Minibinder design against a Rhodobacterales calcium-binding protein

Target sequence: MTITITTGNDSVTDFLAYLDTFDAAFTPAGRGTFSDGLQGDYAGAESDITDTANPASQAYILRGEIVYSMTTHTLSGPVSGVDLGYGATLSNGVLALDQSDYSVSFDPEISNEDDAHDMIYGFFGMSDDGSDRSDFLAGYVKTDSIDFAGANGDDSFKGYRFDDTLIGKRGDDMLKGGAGDDVLKGGRNSDTLKGNKGDDTLDGGNGHDTLIGGKGADTLIGGKGKDVLTGGKGRDTFVFEDNIGKDKITDFTSGRDSLDFSNFDGEATSFDEFLSAAVERGKKVVYDFGDDGDNLIVLLDTSLDDLSANDFIF

Starting binder sequence: MKKVKVKVYNFNQKTDELKVVAIIEQELTDEELKEIEESNKKYFKLLEEYIKTRKGLDKLPPPLFLMEVL

Predicted starting complex, target first:
């Protein structure tokens, strides 16, 4: 099972925080609208849904093959997704949001009758236990791995207990892996990536990124630009590729952590060559690729005597 | 089985307006048609009571809760 979460182009808060705000603010006008008679996608909104968007009207769309039974007066799924935002429209049998803040997709779709019921009736506002409208969704996303993709805005997303994939794309993004072995990609602009627990892979991309591995054996790739890399606890690997820029490693520990140059086309081809070119400046080691000052590796709180050949991968 | 047209209403609880949102064709058994007509009568009464008292909204069916067999 894969749960995919994407954002719209505007900056949005973290998904669970967004859901709390939605639950507190959303006041539907009516009982809801199907995309096709008594079946299809299903939407609730703060104003009537027409072919013209009302940008002040908050809305949800439950996507799937949701059906209203004329004899039992019940809704049933399956539910394939949930869209949250503003300005719902119905045109030519299609429900859409003019402003989509979040879109959640389930693969496979939610076809278990109890789960589909709880999702639908939660958003409808008729949960039996007094749960808030989005509480089932908030719990459900924690039951499997998340594929998150931001858009062009500054996004914030925190993964949960499984192996997640979080991609910020453009914007200054804040991504947290949570528990599990996560893959975090900042993309463009200045991103902050936190692996937290587990063996995580953090790729800053382009820009001035901050990467914090956390606990576990993490892999940190600063990418282009001036990046700040903190491995944290465990055996961490700092990977250097072409166009390093100016990277700063804050907590390199000899005998535990590794510097990986195996995909680097620069002049560092052995430990001896690294040592001959590196310079100790105060309490840090500086390695200047090509002696141009534009491509640096800085190991903070490290002396050359601290390093050993076993710390390096070529 | 009879082919019938069903007019489906949505109730706007902010304005107390009842709007037709669909007219659909259905094939229904005599038993299903009777049950729908009985539930429609019940739910229109419950809606009238809700408008007067603001109580009992939870007793109305989910969205598109009001139908009329044409």

None of these binders was made or assayed; all structures and effects on binding are computed predictions.

1. Tyr43Phe probably improved binding. Binder position 43, in the first helix, packed against target His73 with either ring, so the hydroxyl appeared dispensable. Elsewhere, binder Asn10 lost its hydrogen bond to the backbone of target Gly32. These contacts did not explain the gain. The variant became the parent sequence.

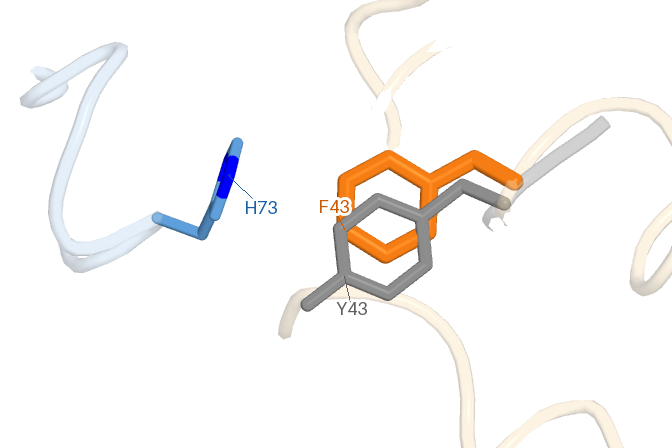
Tyr43Phe beside target His73, with the old side chain in gray, the new one in orange and target residues in blue. Each close-up shows one of several predicted models, with close polar atoms joined by dashes; the text counts only contacts that most of the models share.

2. According to the prediction, the Leu28Thr variant bound worse than the parent sequence. Leu28, in the binder's second strand, only grazed target Met70, and the smaller, more polar threonine made no stable target contact. Leucine may have helped support the binder's own fold, and it was retained.

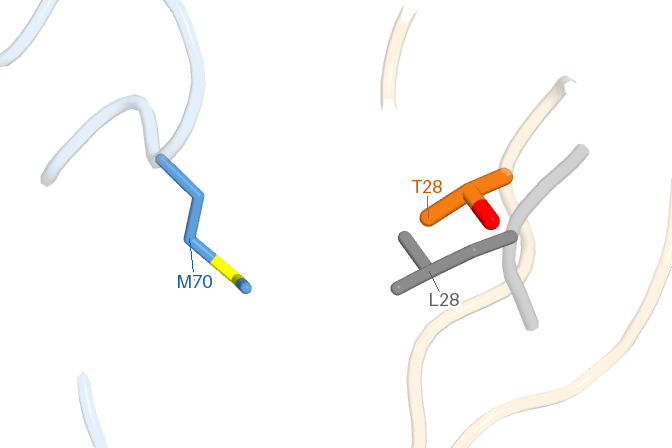
Leu28Thr with target Met70.

3. Compared with the parent sequence, the binder carrying Leu28Tyr showed a predicted loss of affinity. Tyrosine also just brushed target Met70, while binder Val6 and Gln26 stopped packing on that residue, despite small additions elsewhere. With both a smaller and a larger replacement faring worse, leucine's shape seemed the best fit, and it stayed.

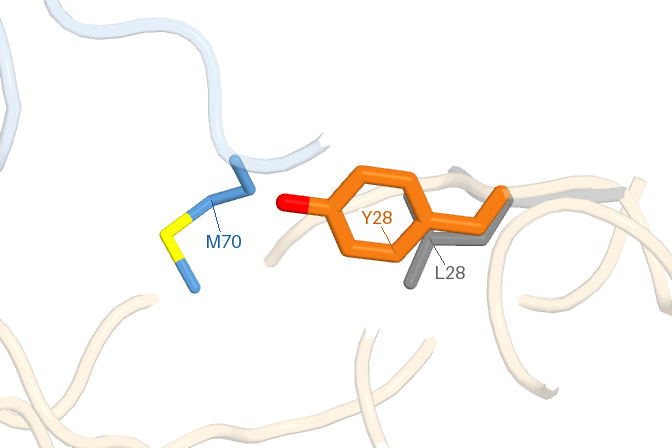
Leu28Tyr with target Met70.

4. Lys14Asn/Ile36Phe was a large predicted loss for binding. In a binder loop, Lys14 had hydrogen-bonded to the backbones of target Thr27 and Glu46 and packed on Thr27 and Ala29; the shorter asparagine only skimmed Pro28 and Ala29. Helix position 36 packed on target Met70 either way. Losing lysine's reach was a plausible cause, but neither substitution was tried alone. Both were dropped.

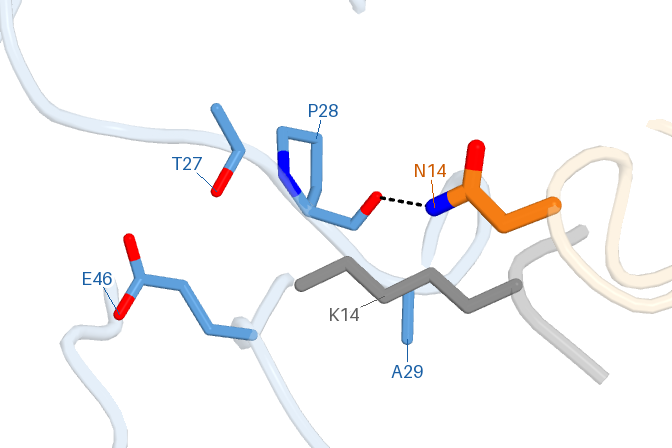
Lys14Asn with target Thr27, Pro28, Ala29 and Glu46.

5. Asp58Leu probably impaired binding severely. The binder's loop aspartate had lain at the edge of target Met126, whereas leucine packed on Pro28, suggesting a shifted pose. Binder Leu64 gained contacts with target Tyr68 and Leu75, but Gln13, Phe43 and Pro62 lost their packing on target Ala29, His73 and Phe124, respectively. Asp58 was kept.

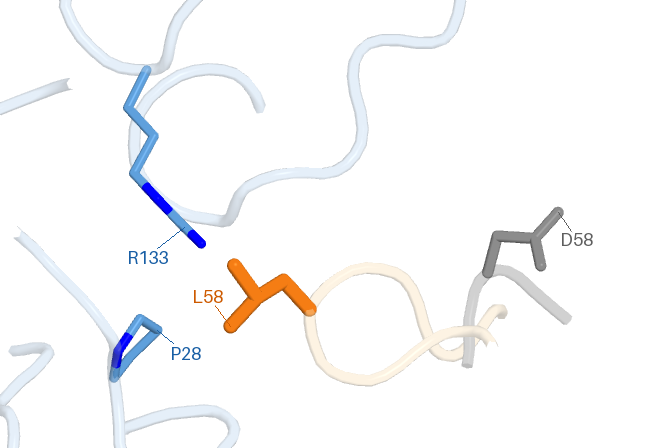
Asp58Leu with target Pro28 and Arg133, the old binder superimposed on the new pose.

6. The Pro63Leu/Phe65Val variant was predicted to bind better than the parent sequence. Binder Pro63 had packed on target Tyr68; leucine added packing on Phe34 and a backbone hydrogen bond to Tyr68, plausibly because it has the amide hydrogen that proline lacks. In the third strand, Phe65 had covered target Phe34, Leu38 and Tyr68, while valine lay against Met70. The smaller valine may have made room for leucine, although their contributions were not separated. Both were carried forward.

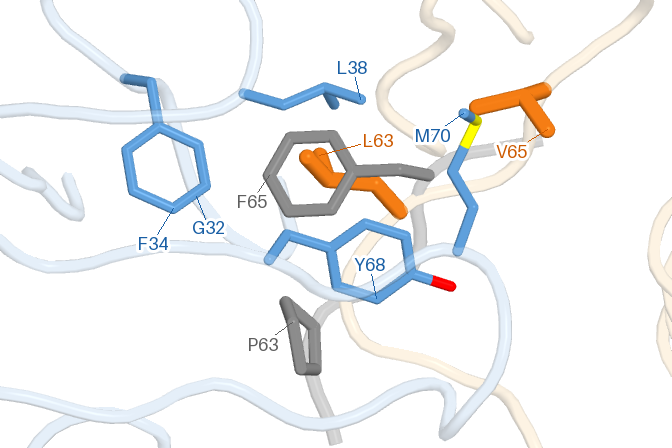
Pro63Leu/Phe65Val with target Gly32, Phe34, Leu38, Tyr68 and Met70, the old binder superimposed on the new pose.

7. Relative to the parent sequence, the Phe11Ile binder showed a large drop in computed affinity. Either side chain, in the first strand, made only glancing contact around target Ala29 and Gly30. However, binder Asn12 lost its hydrogen bond to target Asp48, and both Asn12 and Lys14 stopped packing on Ala29. The ring may have held these neighbors in position. Phe11 remained.

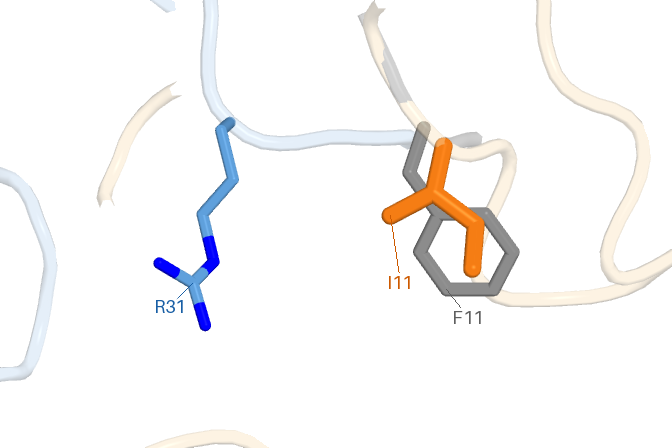
Phe11Ile with target Arg31.

8. Pro62Phe was modelled as a major loss for binding. The binder's loop proline sat against target Tyr68, Leu75 and Phe124. Phenylalanine kept these contacts and added Arg31 and Tyr42, while binder Ile36 and Asp58 came away from target Thr71 and Met126. Proline's compact, rigid ring may have mattered more than the extra contact, and it was retained.

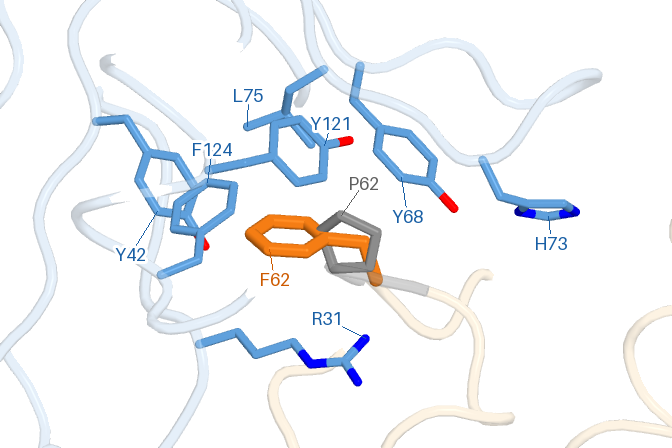
Pro62Phe with target Arg31, Tyr42, Tyr68, His73, Leu75, Tyr121 and Phe124.

9. Pro61Tyr probably weakened binding greatly. The backbone of binder Pro61 had hydrogen-bonded to target Arg31. Tyrosine lost that bond and packed on target His73 and Met126, which in turn lost contact with binder Phe43 and Asp58. Proline likely fixed a loop shape that presented the backbone to the arginine. The substitution was discarded.

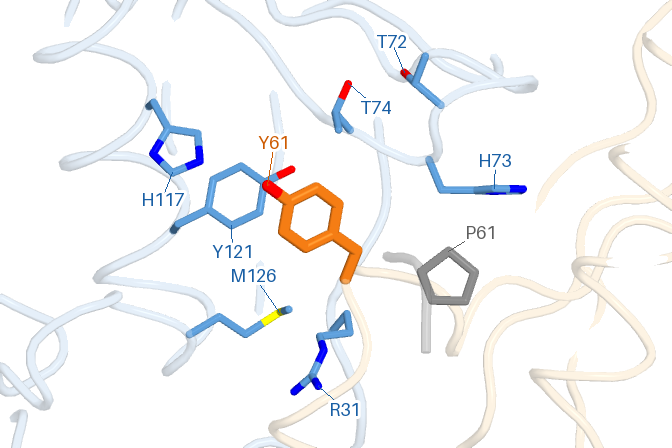
Pro61Tyr with target residues including Arg31, His73 and Met126.

10. By the prediction, the Leu63Met variant bound better than the parent sequence. Methionine preserved the packing on target Phe34 and Tyr68 and the backbone bond to Tyr68, and also reached Leu38. Its flexible, unbranched chain seemed to suit this hydrophobic patch. Binder Asn10 exchanged its hydrogen bond to the target Arg31 backbone for one to Asp48, although binder Glu17 also came near that like charge. This variant became the parent sequence.

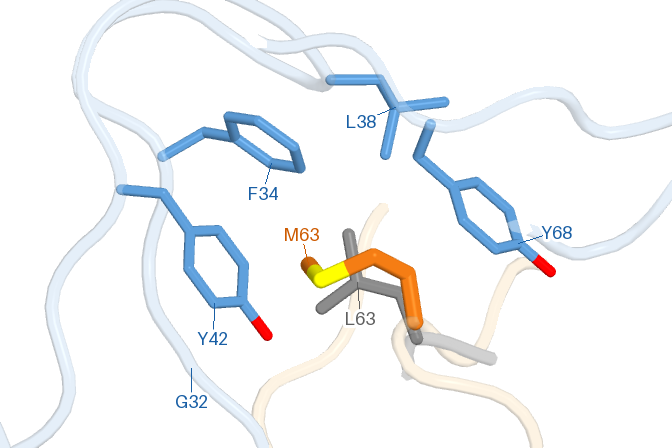
Leu63Met with target Gly32, Phe34, Leu38, Tyr42 and Tyr68.

11. Against the parent sequence, the binder carrying Pro61Asp showed a steep predicted loss of affinity. Aspartate hydrogen-bonded to and packed on target His73, but gave up proline's backbone bond to Arg31 and packing on Tyr68. As with tyrosine at this position, binder Phe43 lost contact with His73, again suggesting that the loop needed proline's constraint. Pro61 stayed.

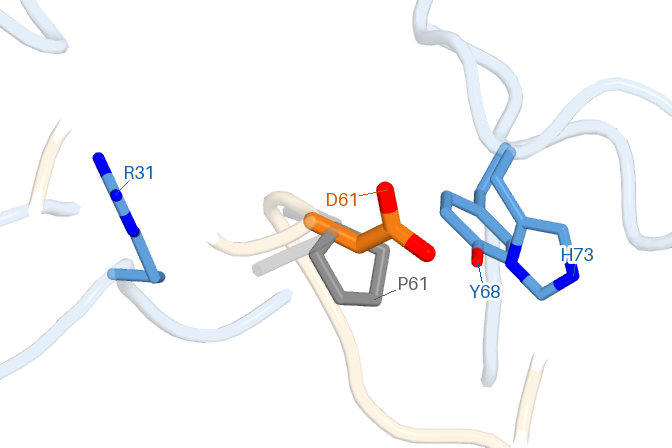
Pro61Asp with target Arg31, Tyr68 and His73.

12. Ile36Val/Met63Tyr was a large computed setback for binding. Binder Val36 packed on target Met70 and Thr71, as isoleucine had. Tyr63 kept methionine's contacts, added packing on target Gly32 and Tyr42, and hydrogen-bonded to the Gly32 backbone, while binder Asn10 and Asn12 lost contacts with target Asp48. The ring may have been too bulky, but the shortened helix side chain could also have contributed. Neither was kept.

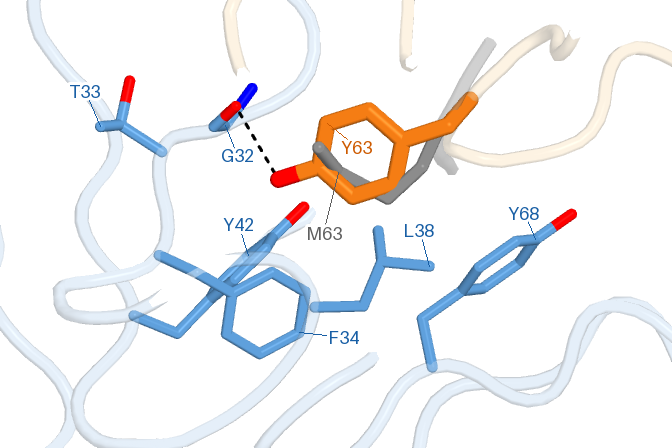
Met63Tyr with target Gly32, Thr33, Phe34, Leu38, Tyr42 and Tyr68.

13. Asn10His probably made little difference to binding. In the binder's first strand, asparagine had hydrogen-bonded to target Asp48, and histidine bonded to the Arg31 backbone instead. One polar contact apparently compensated for the other. The parent sequence was unchanged.

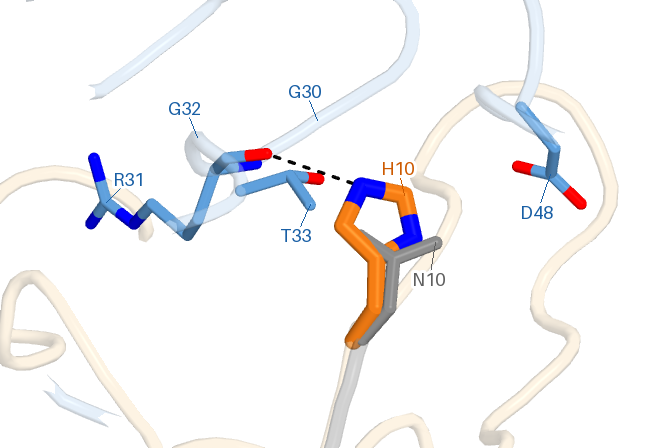
Asn10His with target Gly30, Arg31, Gly32, Thr33 and Asp48.

14. The Phe43Met/Leu57Lys variant was predicted to bind far worse than the parent sequence. Binder Met43 still packed on target His73. In the loop, however, Lys57 lost the backbone hydrogen bond that leucine had made to target Arg31, and binder Pro61 lost its own bond to that residue. A positive charge near the arginine may have unsettled the loop, though the two effects were not isolated. Both substitutions were dropped.

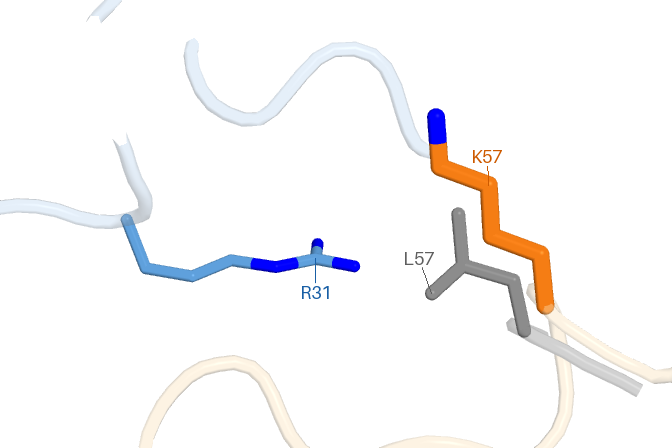
Leu57Lys with target Arg31, the old binder superimposed on the new pose.

15. Compared with the parent sequence, the Phe43Tyr/Met63Phe binder showed lower predicted affinity. Binder Tyr43 still packed on target His73. Phe63 added target Gly32 and Tyr42 to methionine's contacts and, as in the Tyr63 variant, binder Asn10 and Asn12 lost contacts with target Asp48. Because Tyr43 had already fared worse than Phe43, the loss could not be assigned to position 63 alone. Neither was adopted.

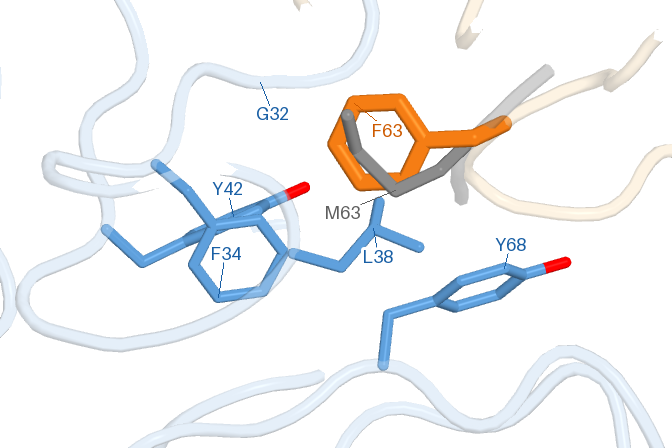
Met63Phe with target Gly32, Phe34, Leu38, Tyr42 and Tyr68.

16. Ala22Gln/Pro61Val was a large predicted loss for binding, and the complex could not be modelled with confidence. In the binder's second strand, Ala22 had lightly touched target Gly37, while Pro61 had engaged target Arg31 and Tyr68. No new contacts could be trusted. The result agreed with the other Pro61 replacements, but Gln22 may have contributed. Both were discarded.

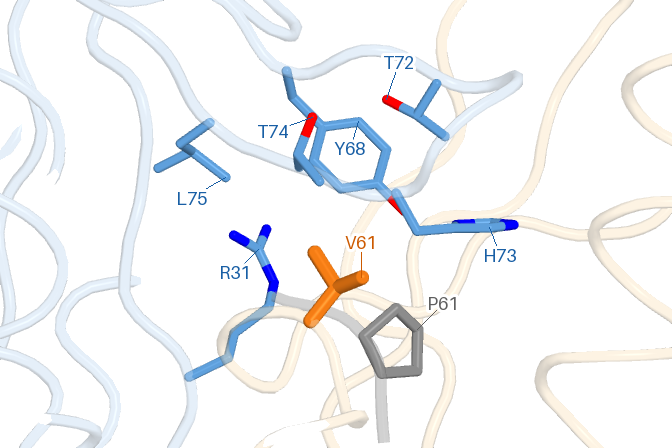
Pro61Val with target Arg31, Tyr68, Thr72, His73, Thr74 and Leu75.

The best design was the variant from paragraph 10, carrying Tyr43Phe/Pro63Met/Phe65Val relative to the start. It had a confidently modelled interface and was predicted to bind far better than the starting binder.

Final binder sequence: MKKVKVKVYNFNQKTDELKVVAIIEQELTDEELKEIEESNKKFFKLLEEYIKTRKGLDKLPPMLVLMEVL

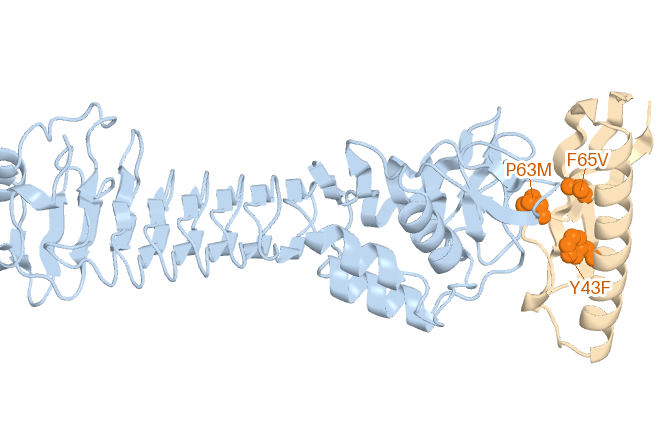
The final complex, with the target in pale blue, the binder in pale orange and side chains that differ from the start as orange spheres.

The predictions favored a binder that covered the target's hydrophobic patch with moderately sized side chains: flexible Met63 on Phe34, Leu38 and Tyr68, with a backbone bond to Tyr68, and small Val65 on Leu38 and Met70. Binder Val6, Val8, Ile24 and Ile36 extended this nonpolar coverage, and Phe43 was preferred to tyrosine against target His73. The favored loop kept Pro62 on target Tyr68, Leu75 and Phe124, and offered the backbones of Leu57, Leu60 and Pro61 to target Arg31. At the polar edge, binder Gln13 and the long Lys14 bonded to the target backbone, while Asn10, Asn12 and positively charged Lys19 met target Asp48; position 10 also tolerated histidine.

The predictions disfavored replacing binder Pro61, Pro62 or Asp58, or changing Phe11 and Leu28 despite their slight target contact. Aromatics at 63, lysine at 57 and asparagine at 14 also fared poorly, though only in paired substitutions. Touching more target residues did not by itself improve predicted binding.